A tryptophan, next to a tyrosine in a helical stretch, marks the site where this 112-residue nanobody meets FliW, a bacterial flagellar assembly factor. Structures are modelled, and the effect of each sequence change is inferred from the predicted interface rather than measured.

Target sequence: MPKQKQTLIIPRLGTVRLSRRDIFHFPAGLIGFEQLKDYILVGSPDMEPLRWLIAVEDPTVGLPVLLPWYVLPHYELPAAYTDVTTYVPLVVVTLAAQATQITVNLKAPIVLNIRSRQGQQLILPGDRYSATHPLMLSADVASL

Starting nanobody: EVQLVESGGGLVQAGGSLRLSCVASGITVETSIIAWYRQPPGNERDWVATIGRRFIRYADSVKGRFTVSRDNAKNTLYLQMNSLEPEDTATYYCWDPRRKIWGQGTLVTVSS

Predicted structure:
């Protein structure tokens, strides 16, 4: 049981105090960052509903993430991951200078196990979900 | 045992307004993601709006006319529908996407 909080300096987000209970361990890492195994999920009021999955081992690596139902209200996970008391799914956002070019990877969700504090990235079978799904929030705002 | 119970549907003239309620039990609306859907007669269910802890999204067809809100003390969501048109005639449902639970629905009929 950690008795002291660690301090992590995150570029662009500032200083975060964390304990070992805040850390999710990814035994296989994340796609593109397979050597980085430990992550924290950090929120920012200014960037809602975005959250950031930050590598503890290298805090310059951070992935903006969303709950998939923000993007697609009927998004489905495999049956093994539907227990809401255990699993939290996240989808990675690819930011772009133009809001209409921002995409969300619905094909490769990150699943956090909040009981075991482990995480893994899935690749969903078939072609039902796109790795480059447009983030419709930008289109919705533009049409106002 | 999670339940969503819609109410407030009825007959309203075109151009009118109506407020629907979705009372939740077994979950806390303040921290949940809940969506409104509607099913026009003889058609499939269409997404209307989604409300989460820190966001609200609307379908293009209802933007500017419909507003989602919540009363955390009553554990209730509301759908305020203004400038109603005959095309808004449908059974309206609440949906919890994480638990995959539908309410039973409330019928809204918009007469010309």

Numbering runs sequentially along each chain, not by an antibody scheme. All replacements are in the binder, and each step is built on and compared with the reference, the best design so far.

## Step 1

R54K/R57Y alters two CDR2 arginines. R54 forms a salt bridge with target E48, while R57 lies against target Y70 and hydrogen-bonds to the backbone of Y70 and V71. The pair is expected to lower affinity sharply. No reliable pose emerges, perhaps because neither new side chain reproduces arginine's reach and hydrogen bonding.

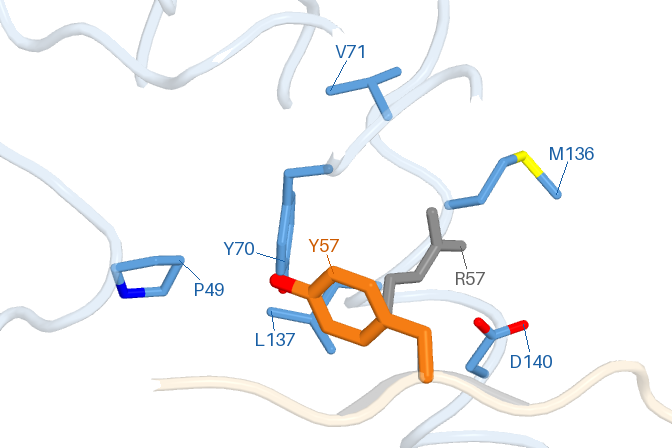
R57Y, overlaid on the earlier pose near target Y70 and V71, with the old side chain gray, the new one orange and target residues blue. Throughout, dashed lines are the polar contacts of just the one model drawn; some don't hold up in repeat predictions, and the text doesn't count them.

## Step 2

I51V/R57K trims a CDR2 isoleucine with no steady target contact and replaces the arginine bonded to the target backbone. This binder is predicted to outbind the reference and takes its place. The pose shifts: K57 only grazes target Y70, V71 and M136, but V51 and I56 meet target L144, I33 gains Y70, and F55 gains A139. The added nonpolar contact plausibly outweighs the lost hydrogen bonds.

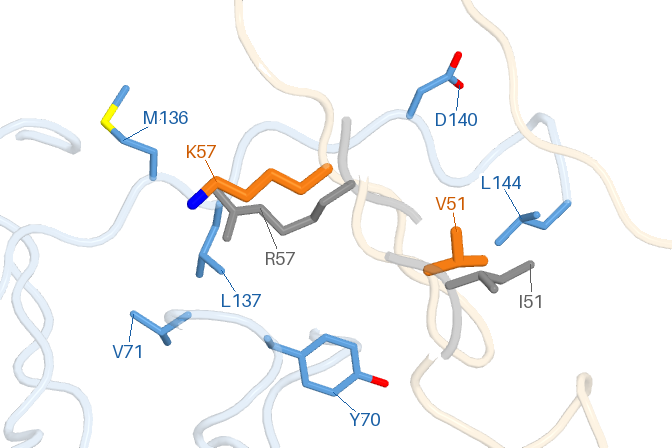
R57K/I51V with target Y70, V71, M136 and L144.

## Step 3

R54L/I56H replaces the CDR2 residues resting on target E48 and L144, respectively. The predicted hold is far looser, and the model cannot place the binder with confidence. Leucine offers the glutamate no countercharge, and histidine is a more polar partner for L144, so either could be responsible.

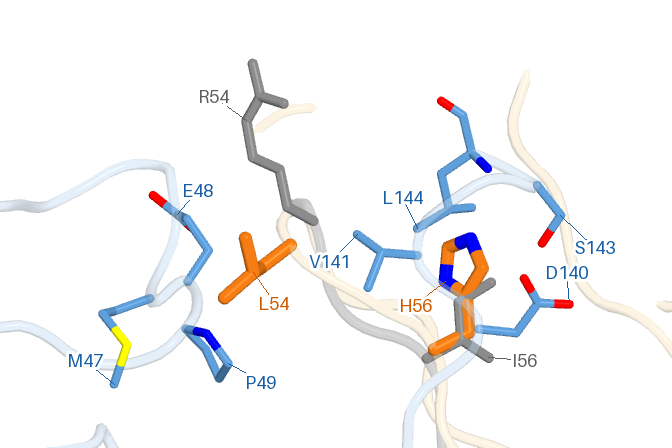
R54L/I56H, overlaid on the earlier pose beside target E48 and L144.

## Step 4

In T50K/R98N, CDR2 T50 only brushes target W69 and P73, whereas CDR3 R98 contacts target W69 and V84 and bonds to the backbone of V84 and Y87. Computed affinity worsens greatly, with no dependable pose. Asparagine is probably too short to span those partners, and lysine may crowd position 50.

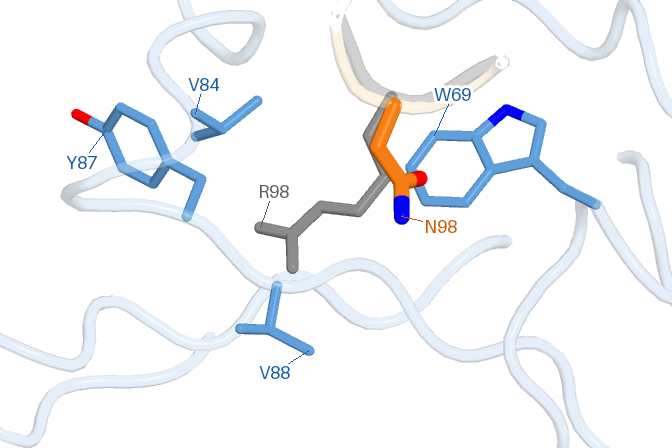
R98N, overlaid on the earlier pose among target W69, V84 and Y87.

## Step 5

G52S/K100R changes a CDR2 glycine skimming target Y70 and L144 and a CDR3 lysine skimming target E76. The modelled interaction is much weakened, and placement becomes uncertain. Such faint contacts do not explain the loss, although the loop may depend on glycine's flexibility.

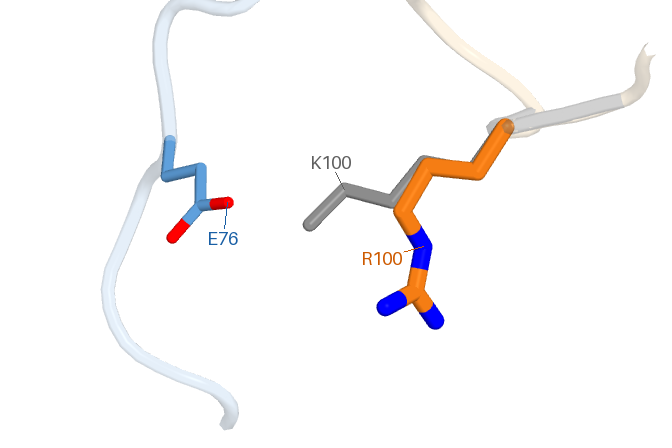
K100R, overlaid on the earlier pose near target E76.

## Step 6

P97R/R99K alters CDR3, where P97 rests on target W69 and R99 on target V84. The change is expected to lower affinity steeply. No convincing complex forms, possibly because a long, charged arginine fits poorly where a compact proline meets the indole ring.

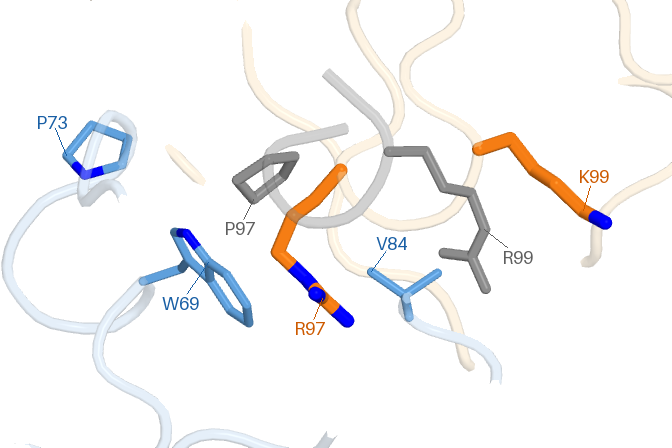
P97R/R99K with target W69, P73 and V84.

## Step 7

F55M/P97L replaces the CDR2 ring lying against target P49, Y70 and A139, along with the proline on target W69. This binder is predicted to underperform the reference by a wide margin, and its pose is unresolved. Both newcomers are hydrophobic, which suggests that shape matters too: methionine lacks a flat face, and leucine is bulkier than proline.

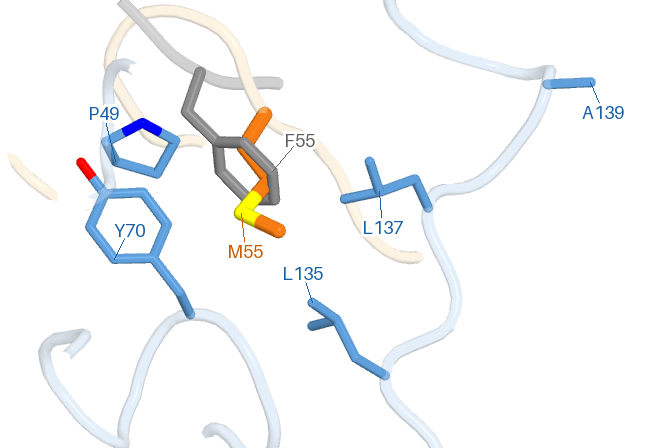
F55M with target P49, Y70 and A139.

## Step 8

G52A/R99L adds a methyl group at the glycine near target Y70 and removes the charge beside target V84. The predicted hold is looser. A52 now contacts Y70 and L99 keeps V84, but binder R54 loses target E48. Even a small side chain at 52 may displace CDR2, though the contribution of L99 cannot be separated.

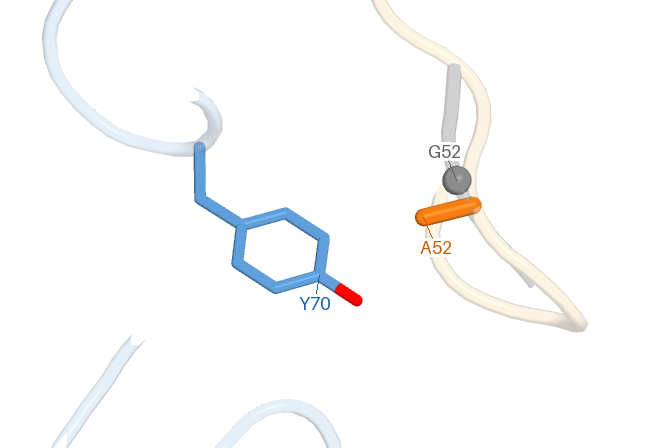
G52A beside target Y70.

## Step 9

G52Q/R53T/R99Y changes two CDR2 residues in glancing contact with target Y70 and L144, plus the arginine on target V84. Computed affinity worsens markedly, leaving no trustworthy pose. Every variant lacking G52 has lost ground, consistent with a need for glycine, but each carries other replacements.

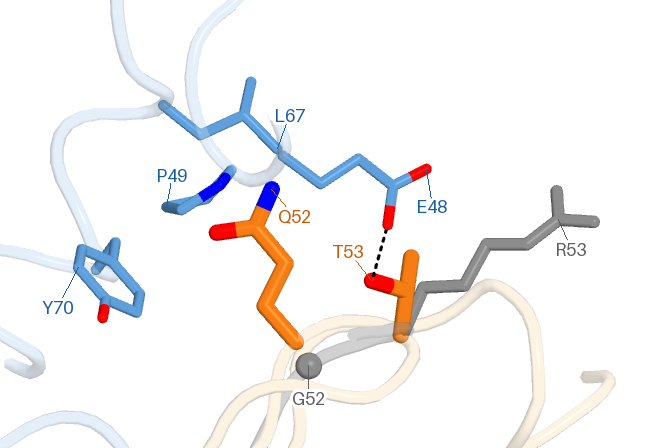
G52Q/R53T with target E48, P49, L67 and Y70.

## Step 10

In F55W/I56V/W95F, F55 contacts target P49, Y70 and A139, and I56 contacts target L144. CDR3 W95 lies against target H74 and bonds to the backbone of P73. The modelled interaction is strengthened, and this variant becomes the reference.

W55 retains P49 and Y70, F95 retains H74 without the hydrogen bond, and V56 lightly touches target D140, V141, A142 and L144. Binder K57 now lies along Y70 and bonds to its backbone, and K63 reaches D140, while I33 loses Y70 and Y37 loses P73. Resizing the rings while keeping them aromatic may seat CDR2 better, though no single replacement can be credited.

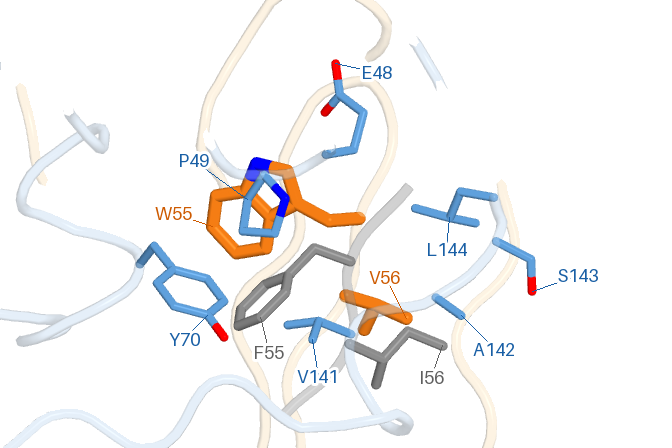
F55W/I56V with target P49, Y70, A142 and L144.

## Step 11

F95L/R99I puts aliphatic side chains in place of the CDR3 ring on target H74 and the arginine on target V84. It is expected to lower affinity greatly, and no secure pose is found. H74 may need an aromatic partner, but all variants lacking R99 have also fared worse.

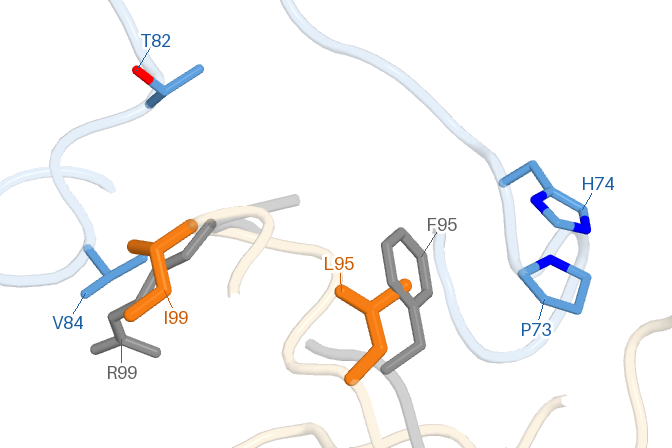
F95L/R99I with target P73, H74 and V84.

## Step 12

T50A/Y58L/F95L combines removal of the ring on target H74 with two CDR2 changes. T50 grazes target W69 and P73, and Y58 grazes target D140. This binder is predicted to fall far short of the reference, with no settled placement. A second loss with L95, now with R99 intact, supports an aromatic preference without proving it.

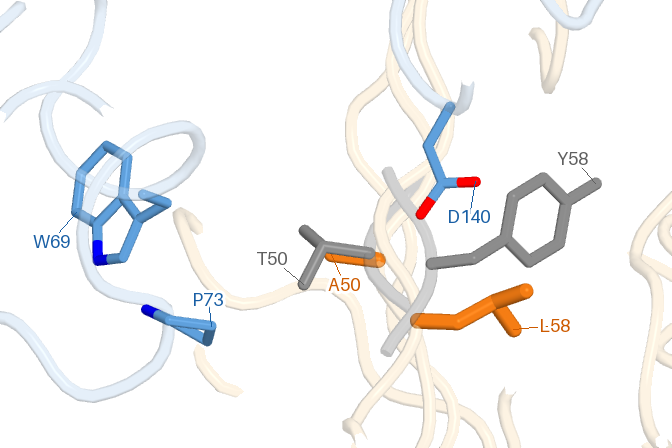
T50A/Y58L with target W69, P73 and D140.

## Step 13

P97A/R98K changes two CDR3 residues on target W69, of which R98 also contacts target V84 and bonds to the Y87 backbone. The predicted hold is tighter, and both are carried into the new reference.

A97 touches W69 and P73, while K98 keeps only W69. Binder A35 gains P73, K63 leaves target D140, and K100 trades a salt bridge with target E76 for contact with H74. The smaller residues may let CDR3 settle closer to P73 and H74, and arginine's backbone bond appears dispensable here.

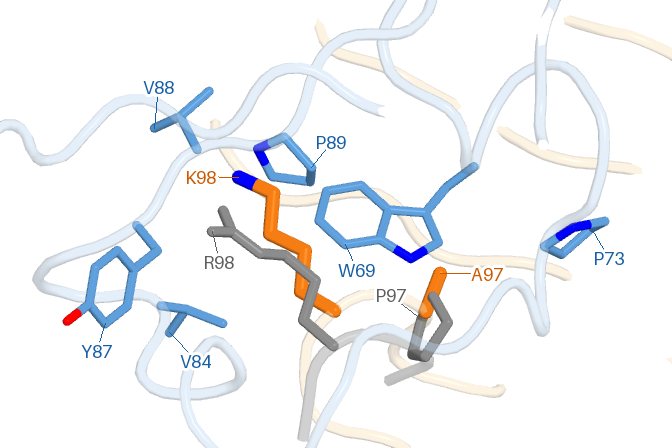
P97A/R98K with target W69, P73, V84 and Y87.

## Step 14

R54E/F95Y reverses the charge next to target E48 and adds a hydroxyl to the ring on target H74. Computed affinity worsens severely, and the pose is indeterminate. Repulsion from E48 is plausible, but the earlier loss with lysine at 54 hints that charge is not the whole story. The hydroxyl may also be poorly accommodated.

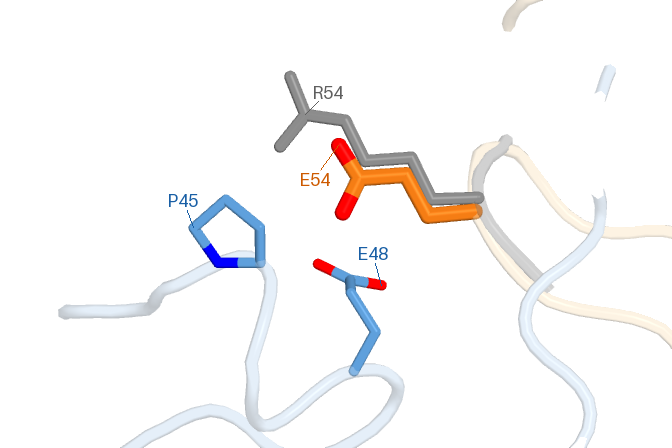
R54E, overlaid on the earlier pose near target P45 and E48.

## Step 15

V51W/V56K enlarges two CDR2 valines. V51 just reaches target L144, and V56 sits against target D140 and A142. The modelled interaction is greatly weakened. The pose shifts and neither new residue holds a steady contact, despite the acidic D140 nearby. Binder I33 regains target Y70, but K57 loses it, and framework R70 loses L144. The added bulk probably unseats CDR2.

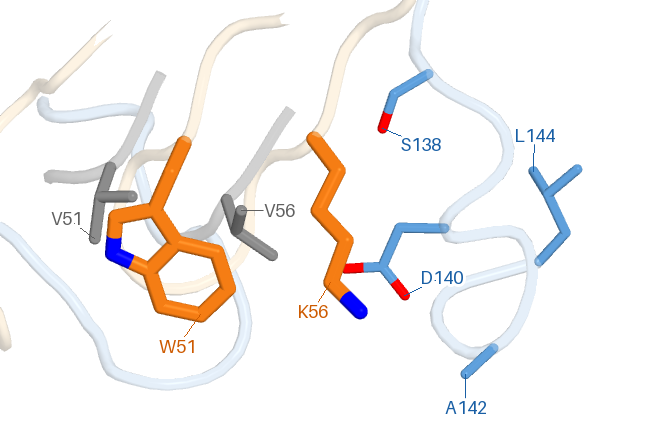
V51W/V56K with target D140, A142 and L144.

## Step 16

A35L/K57Q replaces the CDR1 alanine on target P73 and the lysine bonded to the backbone of target Y70. It is expected to lower affinity substantially, and no credible pose remains. Leucine may overfill the space at P73, while neutral glutamine may substitute poorly for a long, basic side chain.

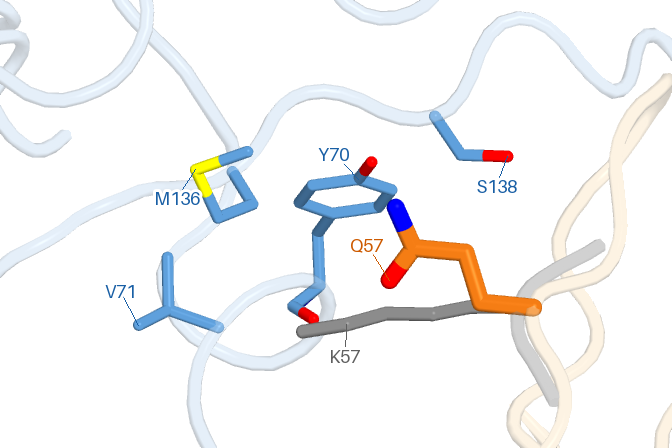
K57Q, overlaid on the earlier pose near target Y70, V71 and M136.

## Step 17

T50A/A97V shrinks one residue and enlarges another at target W69 and P73, which T50 brushes and A97 contacts directly. This binder is predicted to trail the reference badly and cannot be placed reliably. Valine, like leucine and arginine, may be too bulky at 97, although T50A also appears in an earlier losing variant.

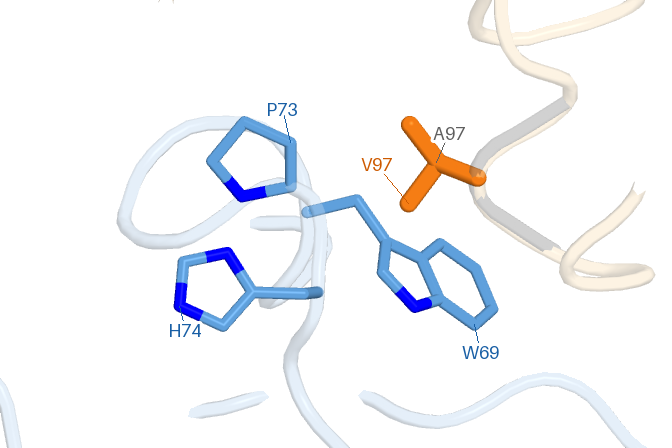
A97V, overlaid on the earlier pose beside target W69, P73 and H74.

## Final design and target preferences

The best design is that of step 13, carrying I51V/F55W/I56V/R57K/W95F/P97A/R98K. It is predicted to bind far better than the starting nanobody, with moderate confidence in the modelled interface.

Final sequence: EVQLVESGGGLVQAGGSLRLSCVASGITVETSIIAWYRQPPGNERDWVATVGRRWVKYADSVKGRFTVSRDNAKNTLYLQMNSLEPEDTATYYCFDAKRKIWGQGTLVTVSS

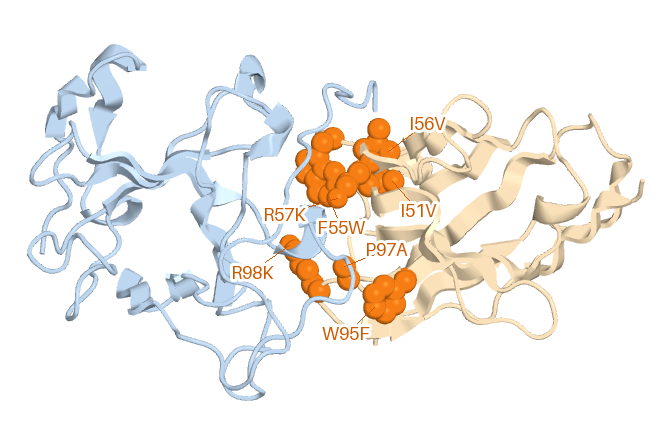
The final complex, with the target pale blue, the binder pale orange and side chains that differ from the start as orange spheres.

The predictions favor close coverage of target W69, Y70, P73 and H74. Binder I33, A97 and K98 cover W69, and the small A35 and A97 accommodate P73. Y70 is best served by an aromatic residue at 55 and a long, basic one at 57 that can reach its backbone. H74 favors phenylalanine or tryptophan at 95, supported by a hydrogen bond from framework Y37 and by K100, which also bonds to the backbone of target Y75. At the edges, the favored designs keep R54 at target E48, R99 at target V84, and modest aliphatic residues at 51 and 56 near the target's C-terminal tail.

The predictions disfavor bulk at binder positions 35, 51 and 97, polar residues at 56, asparagine at 98, leucine or tyrosine at 95, and replacement of T50, G52, R54 or R99. Because replacements are always tested together, each single-position preference remains an inference.